Client: What surface of the target does this minibinder cover?

Consultant: It covers a largely helical face of a glutaredoxin from Gammaproteobacteria. One side of that face is basic and the other acidic, with nonpolar side chains exposed between and among the charges.

Client: Here is the target sequence: MARKIKIYSTASCPRCDKSKQLLTKWGISYHEVRVDQSQKGLKEMMKRTNNARSVPQIFLGDDHIGGLDELTEAHMDGDLDGIS

And here is the starting binder, 93 residues long: SLRIRRIANEVMRRLVDKIERVIEKRRREGLSEEEYEREALKVIAEVFDKIARKYGLSEEELKEVARLVMRALRAKFPGVGGAFVVYEYAMNR

In silico complex, binder last:
């Protein structure tokens, strides 16, 4: 199956908003998990990130990219090539 | 290349104190994320434009330097650095 982007986010999160804007600009679809609206989503994020509580947290499949800065690094490095 | 890494190091030497001052201004004045990004962009653009002229960097070389600077800024200023702002500078030229 094609690898997919998942972003864990909250409302009122400028770096989350920018990350989503970039993904849209690059033509990369993503699934958003609002951890401020889902205790299950928050627990999922924490389990996958060694208990990080900050957002955004971005994954490509099972690979933890990180936040906005790491997303932009991944894009410049070509790590997101071929993802739609 | 060794040339690109040396240029990136020079960019970092010029940026560190300037970025620290923007970070401190943000804390002191309560700048929003957008206000911080605008202030950081001014500093980043000033340094990168000067260095690009100094070394006659092509657009491709500038992006290579920017990649190294982004990694260095993330390491030096985790969570609050200007790596995203360097990305915007490099990709919007």
């Amino acid at each position: 199956m094609a690898r997919k982007i998942k972003i864990y986010s909250t409302a009122s999160c400028p770096r989350c908003d920018k990350s989503k804007q970039l993904l849209t600009k690059w033509g990369i679809s993503y699934h958003e998990v609002r951890v401020d609206q889902s205790q299950k989503g928050l627990k999922e994020m924490m389990k996958r990130t060694n208990n990080a509580r900050s957002v955004p947290q971005i994954f490509l499949g099972d690979d933890h990219i990180g936040g906005l800065d790491e997303l932009t690094e991944a894009h410049m490095d070509g790590d997101l090539d071929g993802i739609s | 290349s060794l040339r690109i890494r040396r240029i990136a190091n020079e960019v970092m030497r010029r940026l560190v104190d300037k970025i620290e001052r923007v970070i401190e201004k943000r804390r002191r004045e309560g700048l929003s994320e957008e206000e911080y990004e605008r202030e950081a962009l001014k500093v980043i653009a000033e340094v990168f434009d000067k260095i690009a002229r100094k070394y006659g960097l092509s657009e491709e070389e500038l992006k290579e330097v920017a990649r190294l600077v982004m990694r260095a800024l993330r390491a030096k200023f985790p969570g609050v650095g200007g790596a995203f702002v360097v990305y915007e500078y490099a990709m919007n030229r």

How do they fit together?

Consultant: The binder's helix 3 runs along the acidic side, where R67 and R71 pair with target D77, R74 pairs with target E70 and E73, and M70 rests against target T72, E73 and M76. Helix 4 lays A83, F84 and Y87 across the face, and E33 on helix 2 reaches target R15. All the structures and binding effects I describe come from computation, and none has been measured.

Client: What does M70Q do, in the binder's helix 3?

Consultant: It is predicted to impair binding relative to the starting design, our incumbent. Methionine lies against target T72, E73 and M76, whereas the glutamine design has no reliably modelled placement. Glutamine has similar reach, so its polar amide is probably a poorer match for this patch.

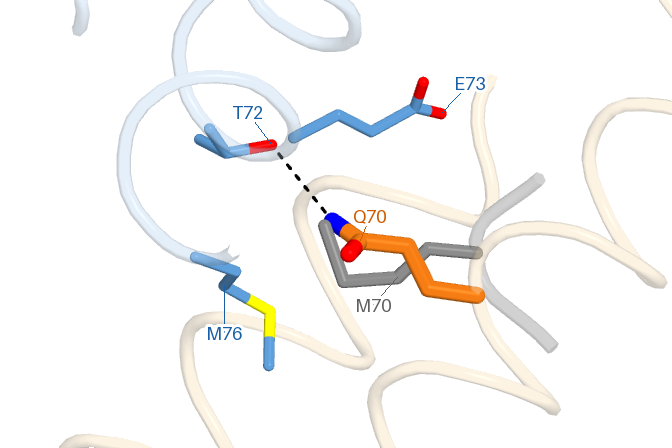
Binder mutation M70Q, with the old side chain in gray, the new one in orange, and target T72, E73 and M76 in blue. These views use one predicted model apiece and draw its polar contacts as dashes; some don't hold up in repeat predictions, and the text doesn't count them.

Client: How about Y87R, in helix 4?

Consultant: That design is expected to be a much weaker binder. Tyrosine hydrogen-bonds to target W26 and H75 and nestles against them, T72 and M76. With arginine, the binding geometry becomes uncertain. I infer that a flexible, charged chain cannot replace a flat ring tipped with a hydroxyl.

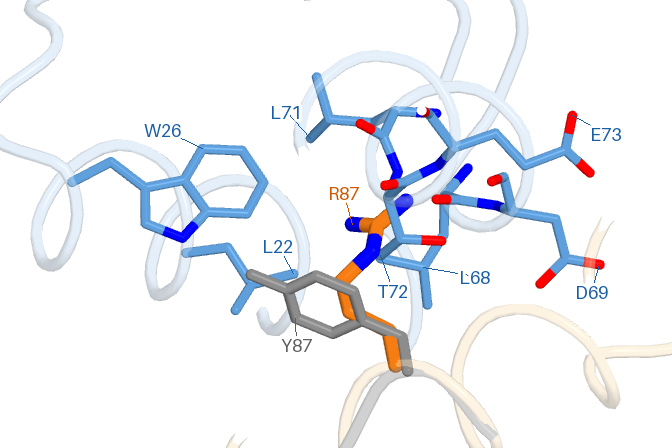
Y87R overlaid on the incumbent's pose, near target L22, W26, L68 and T72.

Client: And R53K, in helix 2?

Consultant: It is predicted to be harmless, with about the same binding, so the incumbent stays. Neither side chain keeps up any contact with the target, and the swap preserves the positive charge.

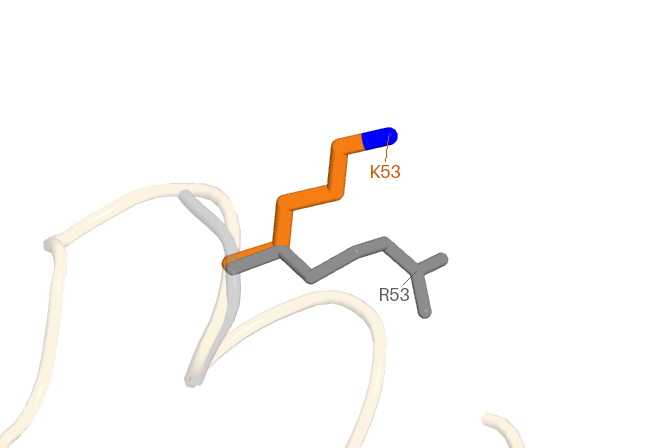
R53K on the binder, with no target residue near enough to be drawn.

Client: What happens with R71E, in helix 3?

Consultant: Binding is predicted to diminish sharply. Arginine forms a salt bridge with target D77, and the glutamate design cannot be placed with confidence. Reversing the charge plausibly turns attraction into repulsion beside an already acidic helix.

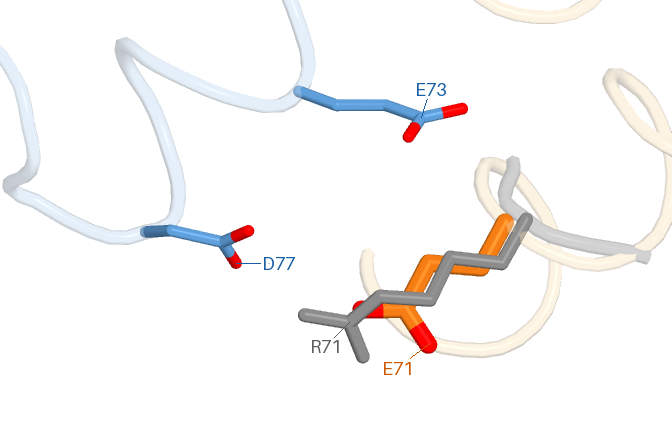
R71E overlaid on the incumbent's pose, with target E73 and D77.

Client: What about R71Q+A83I, spanning helices 3 and 4?

Consultant: This design is predicted to bind far worse, and its position on the target is unresolved. Neutral glutamine cannot reproduce the salt bridge to target D77, while isoleucine may crowd target D69, which the small alanine touches. Either mutation, or both, could be responsible.

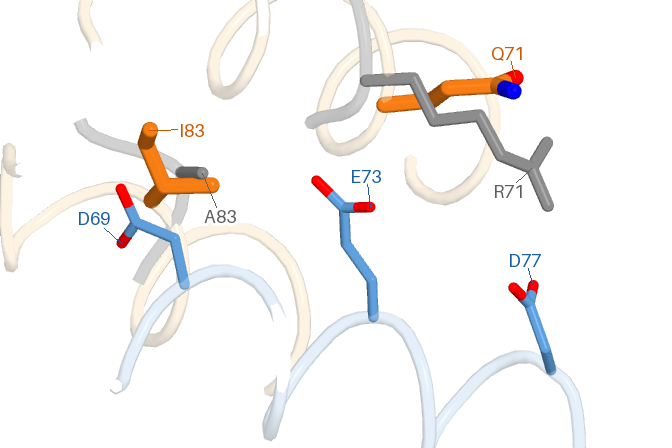
R71Q+A83I overlaid on the incumbent's pose, with target D69, E73 and D77.

Client: And M70W+R71K, both in helix 3?

Consultant: The pair is predicted to be very harmful, leaving no dependable picture of the complex. Tryptophan may be too bulky for methionine's place against target T72, E73 and M76. Lysine keeps the charge that attracts target D77, but has less reach than arginine and lacks its forked tip. I cannot separate these effects.

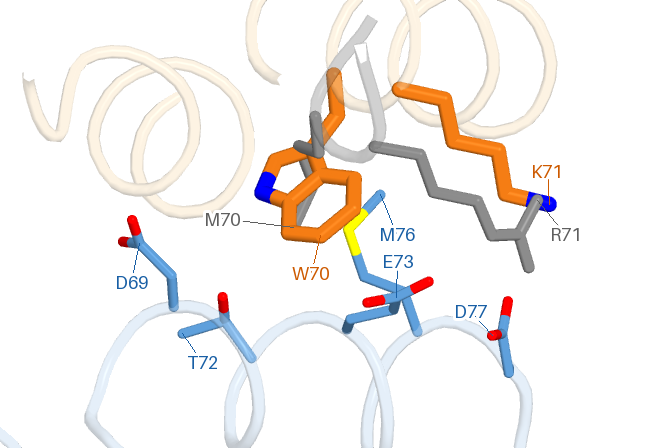
M70W+R71K beside target T72, E73, M76 and D77.

Client: How does E34D fare, in helix 2?

Consultant: It is predicted to improve binding, and this design becomes the incumbent. Glutamate has no lasting target contact, but aspartate forms a salt bridge with target K18, and binder E37 now leans against that lysine too. The charge is unchanged, so the likely advantage is geometric: a side chain one carbon shorter may hold its carboxylate in a more useful place.

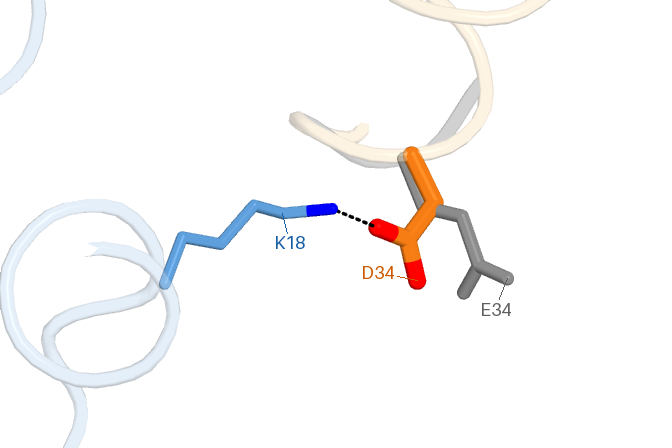
E34D beside target K18.

Client: With D34 carried forward, what does the neighboring E33A do?

Consultant: It is predicted to diminish binding. E33 touches target P14 and R15 and makes a salt bridge with the arginine. Alanine retains only the P14 contact, and the backbone hydrogen bond from binder G79 to target R15 also disappears. The glutamate may help position R15 for that loop.

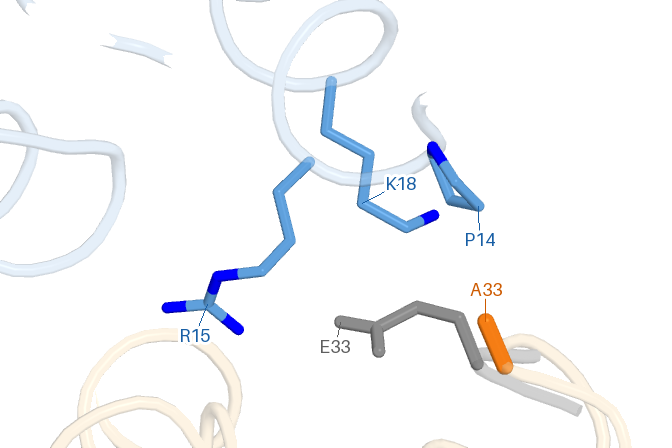
E33A with target P14, R15 and K18.

Client: What of E37R+G81P, in helix 2 and the loop before helix 4?

Consultant: The result is expected to be a far weaker binder. In the incumbent, E37 forms a salt bridge with target K18, and G81 grazes target D69. The variant has no trustworthy docking arrangement. Arginine could repel the lysine and proline could distort the loop, but their shares are unknown.

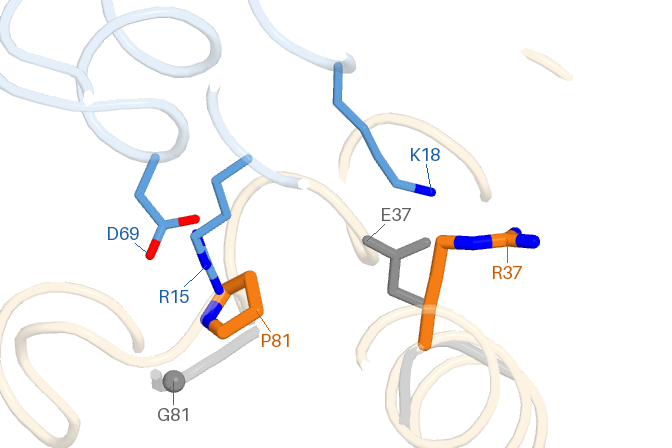
E37R+G81P overlaid on the incumbent's pose, with target R15, K18 and D69.

Client: Returning to position 34, what does D34I do?

Consultant: It is predicted to impair binding severely. Isoleucine gives up the salt bridge to target K18 and finds no stable contact in exchange. Binder E37 also stops resting on K18, and binder G79 loses its hydrogen bond to target R15, suggesting that the aspartate supports the wider basic side of the interface.

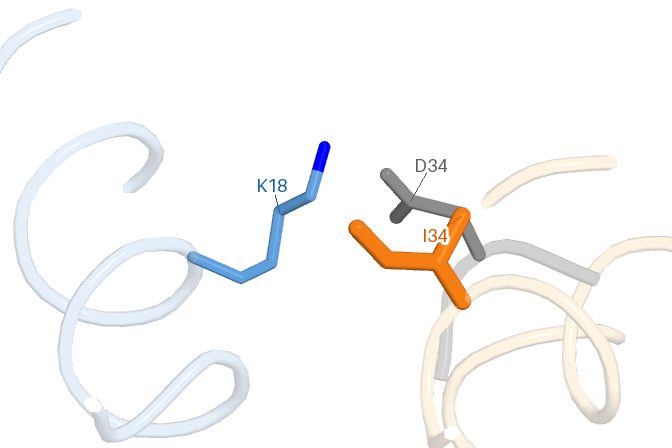
D34I beside target K18.

Client: And D34R?

Consultant: That design is predicted to bind much worse, with no clear placement on the target. A positive side chain replaces the acidic partner of target K18, so repulsion is a reasonable explanation.

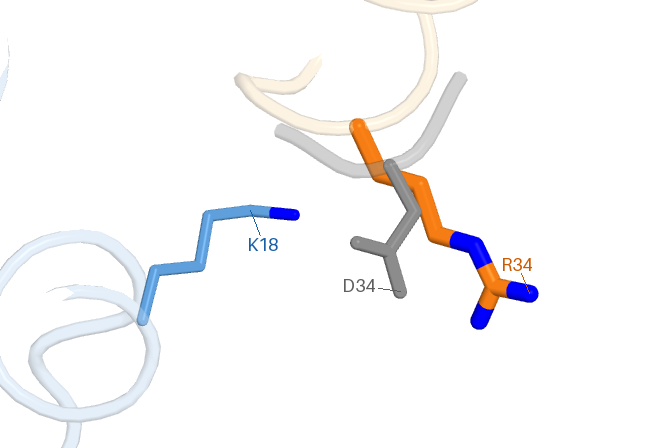
D34R beside target K18.

Client: What about D34F?

Consultant: It is predicted to be harmful, though less so than isoleucine or arginine. Phenylalanine loses the bridge to target K18 and makes no persistent contact, while binder R67 comes away from target M76. The contacts do not explain why the ring costs less than isoleucine.

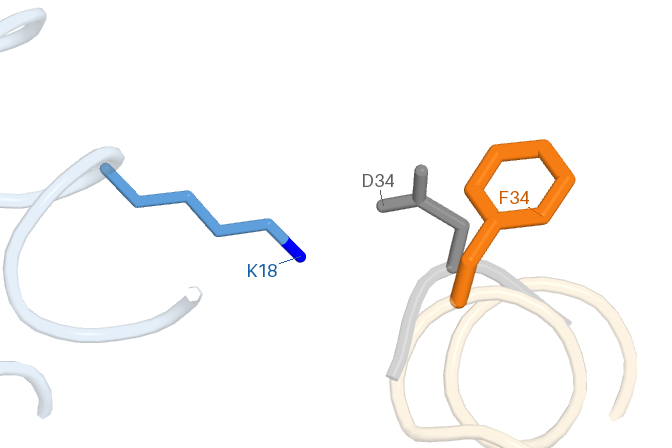
D34F beside target K18.

Client: How does V80E+F84Y do, in the loop and helix 4?

Consultant: This design is expected to be a stronger binder and becomes the incumbent, adding both mutations to E34D. Tyrosine keeps phenylalanine's contacts with target K18, L22 and L68 and its backbone hydrogen bond to D69, and also reaches T72. Binder position 80 only skims target R15 and D69, before and after. The extra packing may explain the gain, but neither mutation is assessed alone.

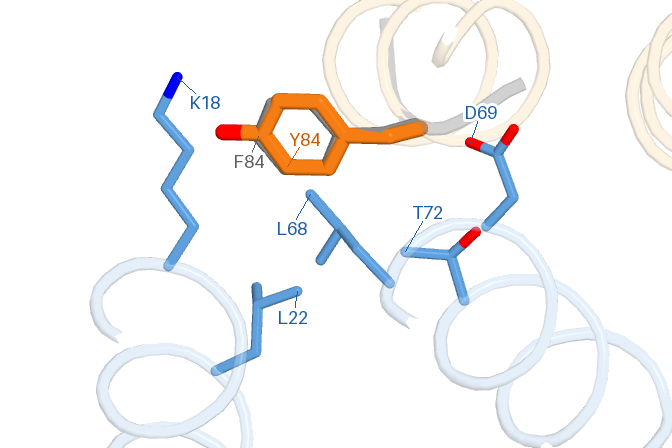
F84Y with target K18, L22, L68, D69 and T72.

Client: From there, what happens with G81N+Y84N?

Consultant: Together they are predicted to diminish binding greatly, and the modelled complex becomes unreliable. In the incumbent, both positions make backbone hydrogen bonds to target D69, and the Y84 ring covers target K18, L22, L68 and T72. Asparagine probably covers that patch poorly, and the loop may need glycine's small size or flexibility. Either could matter.

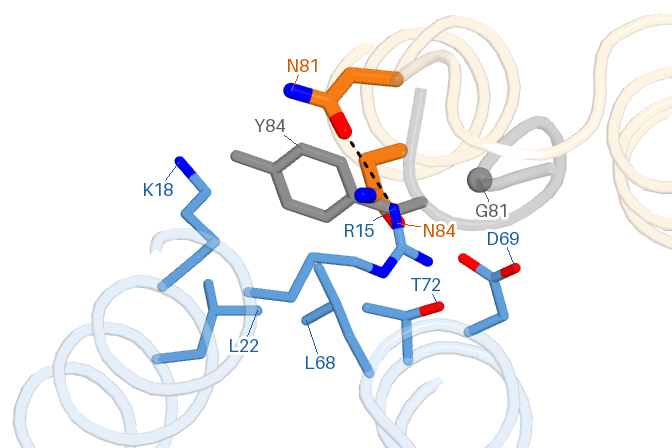
G81N+Y84N with target R15, K18, L22, L68, D69 and T72.

Client: And A90I, farther along helix 4?

Consultant: It is predicted to boost binding, so I90 joins the incumbent. Alanine makes no sustained contact, whereas isoleucine reaches target M76. Binder A83 also gains contact with target E73, and binder R74 recovers the salt bridge to target E70 seen in the starting design. The larger nonpolar side chain seems to extend the interface over the methionine.

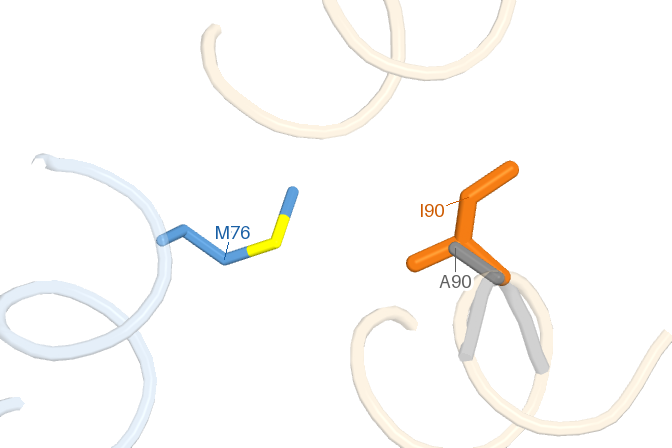
A90I beside target M76.

Client: What does R74E+E80D do, in helix 3 and the loop?

Consultant: Binding is predicted to be far worse. Arginine's salt bridges to target E70 and E73 give way to a negative charge close to those acids, and position 80 loses its faint touch on target R15. Binder Y84 trades target L22 for R15, binder D34 parts from target K18, and binder A83 leaves target E73. Repulsion at position 74 is a likely cause, though E80D may contribute.

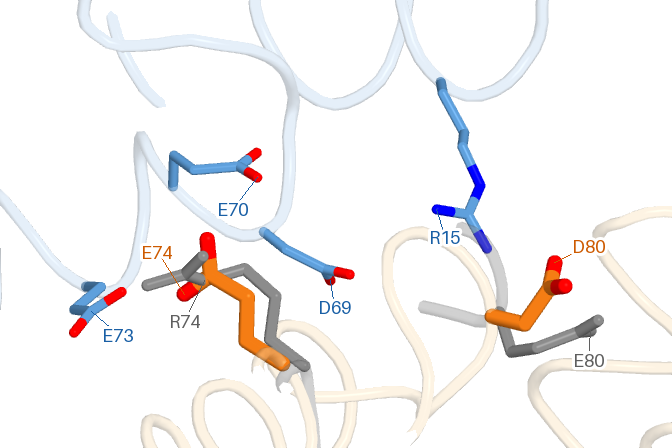
R74E+E80D with target R15, D69, E70 and E73.

Client: How about A83R, in helix 4?

Consultant: It is predicted to impair binding. Arginine keeps alanine's backbone hydrogen bond and packing with target D69 and adds salt bridges to D69, E70 and E73, while binder G82 gains a backbone hydrogen bond to D69. However, target K18 loses its bridge to binder D34 and its packing with E37, and binder R74 no longer lies against target E70. Accommodating arginine may shift the binder, so that attractive local contacts cost more elsewhere than they bring.

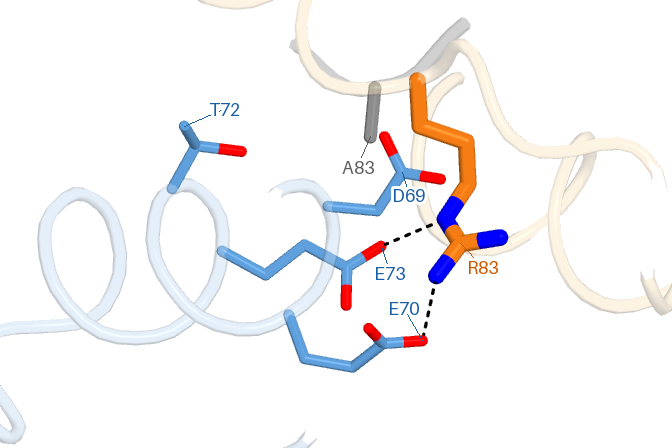
A83R with target D69, E70, T72 and E73.

Client: And M70V, in helix 3?

Consultant: That mutation is predicted to be highly harmful. Valine still touches target E73 and M76 but misses T72. Although binder R71 gains contact with target E73, binder A83 loses both that residue and its hydrogen bond to target D69, and binder I90 leaves target M76. Valine fares worse than glutamine did in an earlier incumbent, which suggests that length and flexibility matter here as well as nonpolar character.

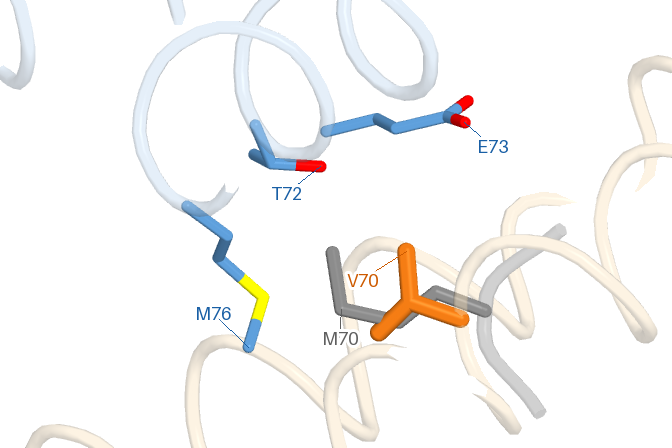
M70V with target T72, E73 and M76.

Client: Which design is best overall?

Consultant: The one carrying E34D+V80E+F84Y+A90I. It is expected to be a much stronger binder than the starting design, and its interface is modelled with confidence.

Its sequence is: SLRIRRIANEVMRRLVDKIERVIEKRRREGLSEDEYEREALKVIAEVFDKIARKYGLSEEELKEVARLVMRALRAKFPGEGGAYVVYEYIMNR

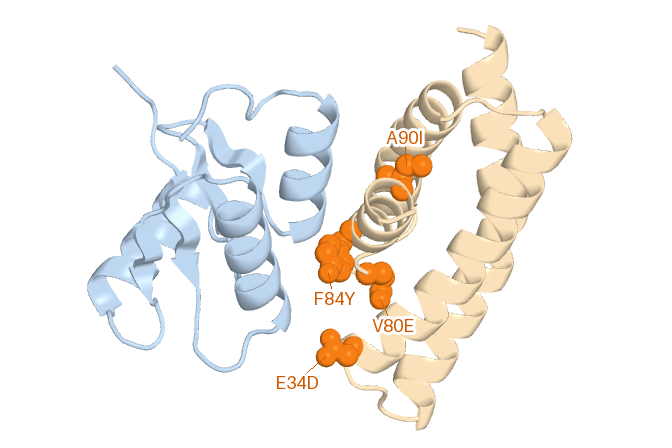
The whole final complex, with the target in pale blue, the binder in pale orange, and the side chains that differ from the start as orange spheres.

Client: So what does this target want from a binder?

Consultant: The predictions favor complementary charge on each side. Acidic binder residues E33, D34 and E37 face target R15 and K18, with aspartate the best of those tried at position 34. Binder arginines 67, 71 and 74 face target E70, E73 and D77.

For packing, they favor a long, flexible, nonpolar methionine at binder position 70, an aromatic ring at 84, tyrosine at 87 against target W26 and H75, and isoleucine at 90 against target M76. Small residues at 79, 81 and 83 appear to let the binder's backbone hydrogen-bond to target R15 and D69. The evidence favors V80E and F84Y only as a pair.

They argue against reversing the interface charges, removing the acids at 33 or 34, replacing the rings with nonaromatic polar side chains, making position 70 short or polar, and adding bulk at 83, even when that bulk brings new salt bridges.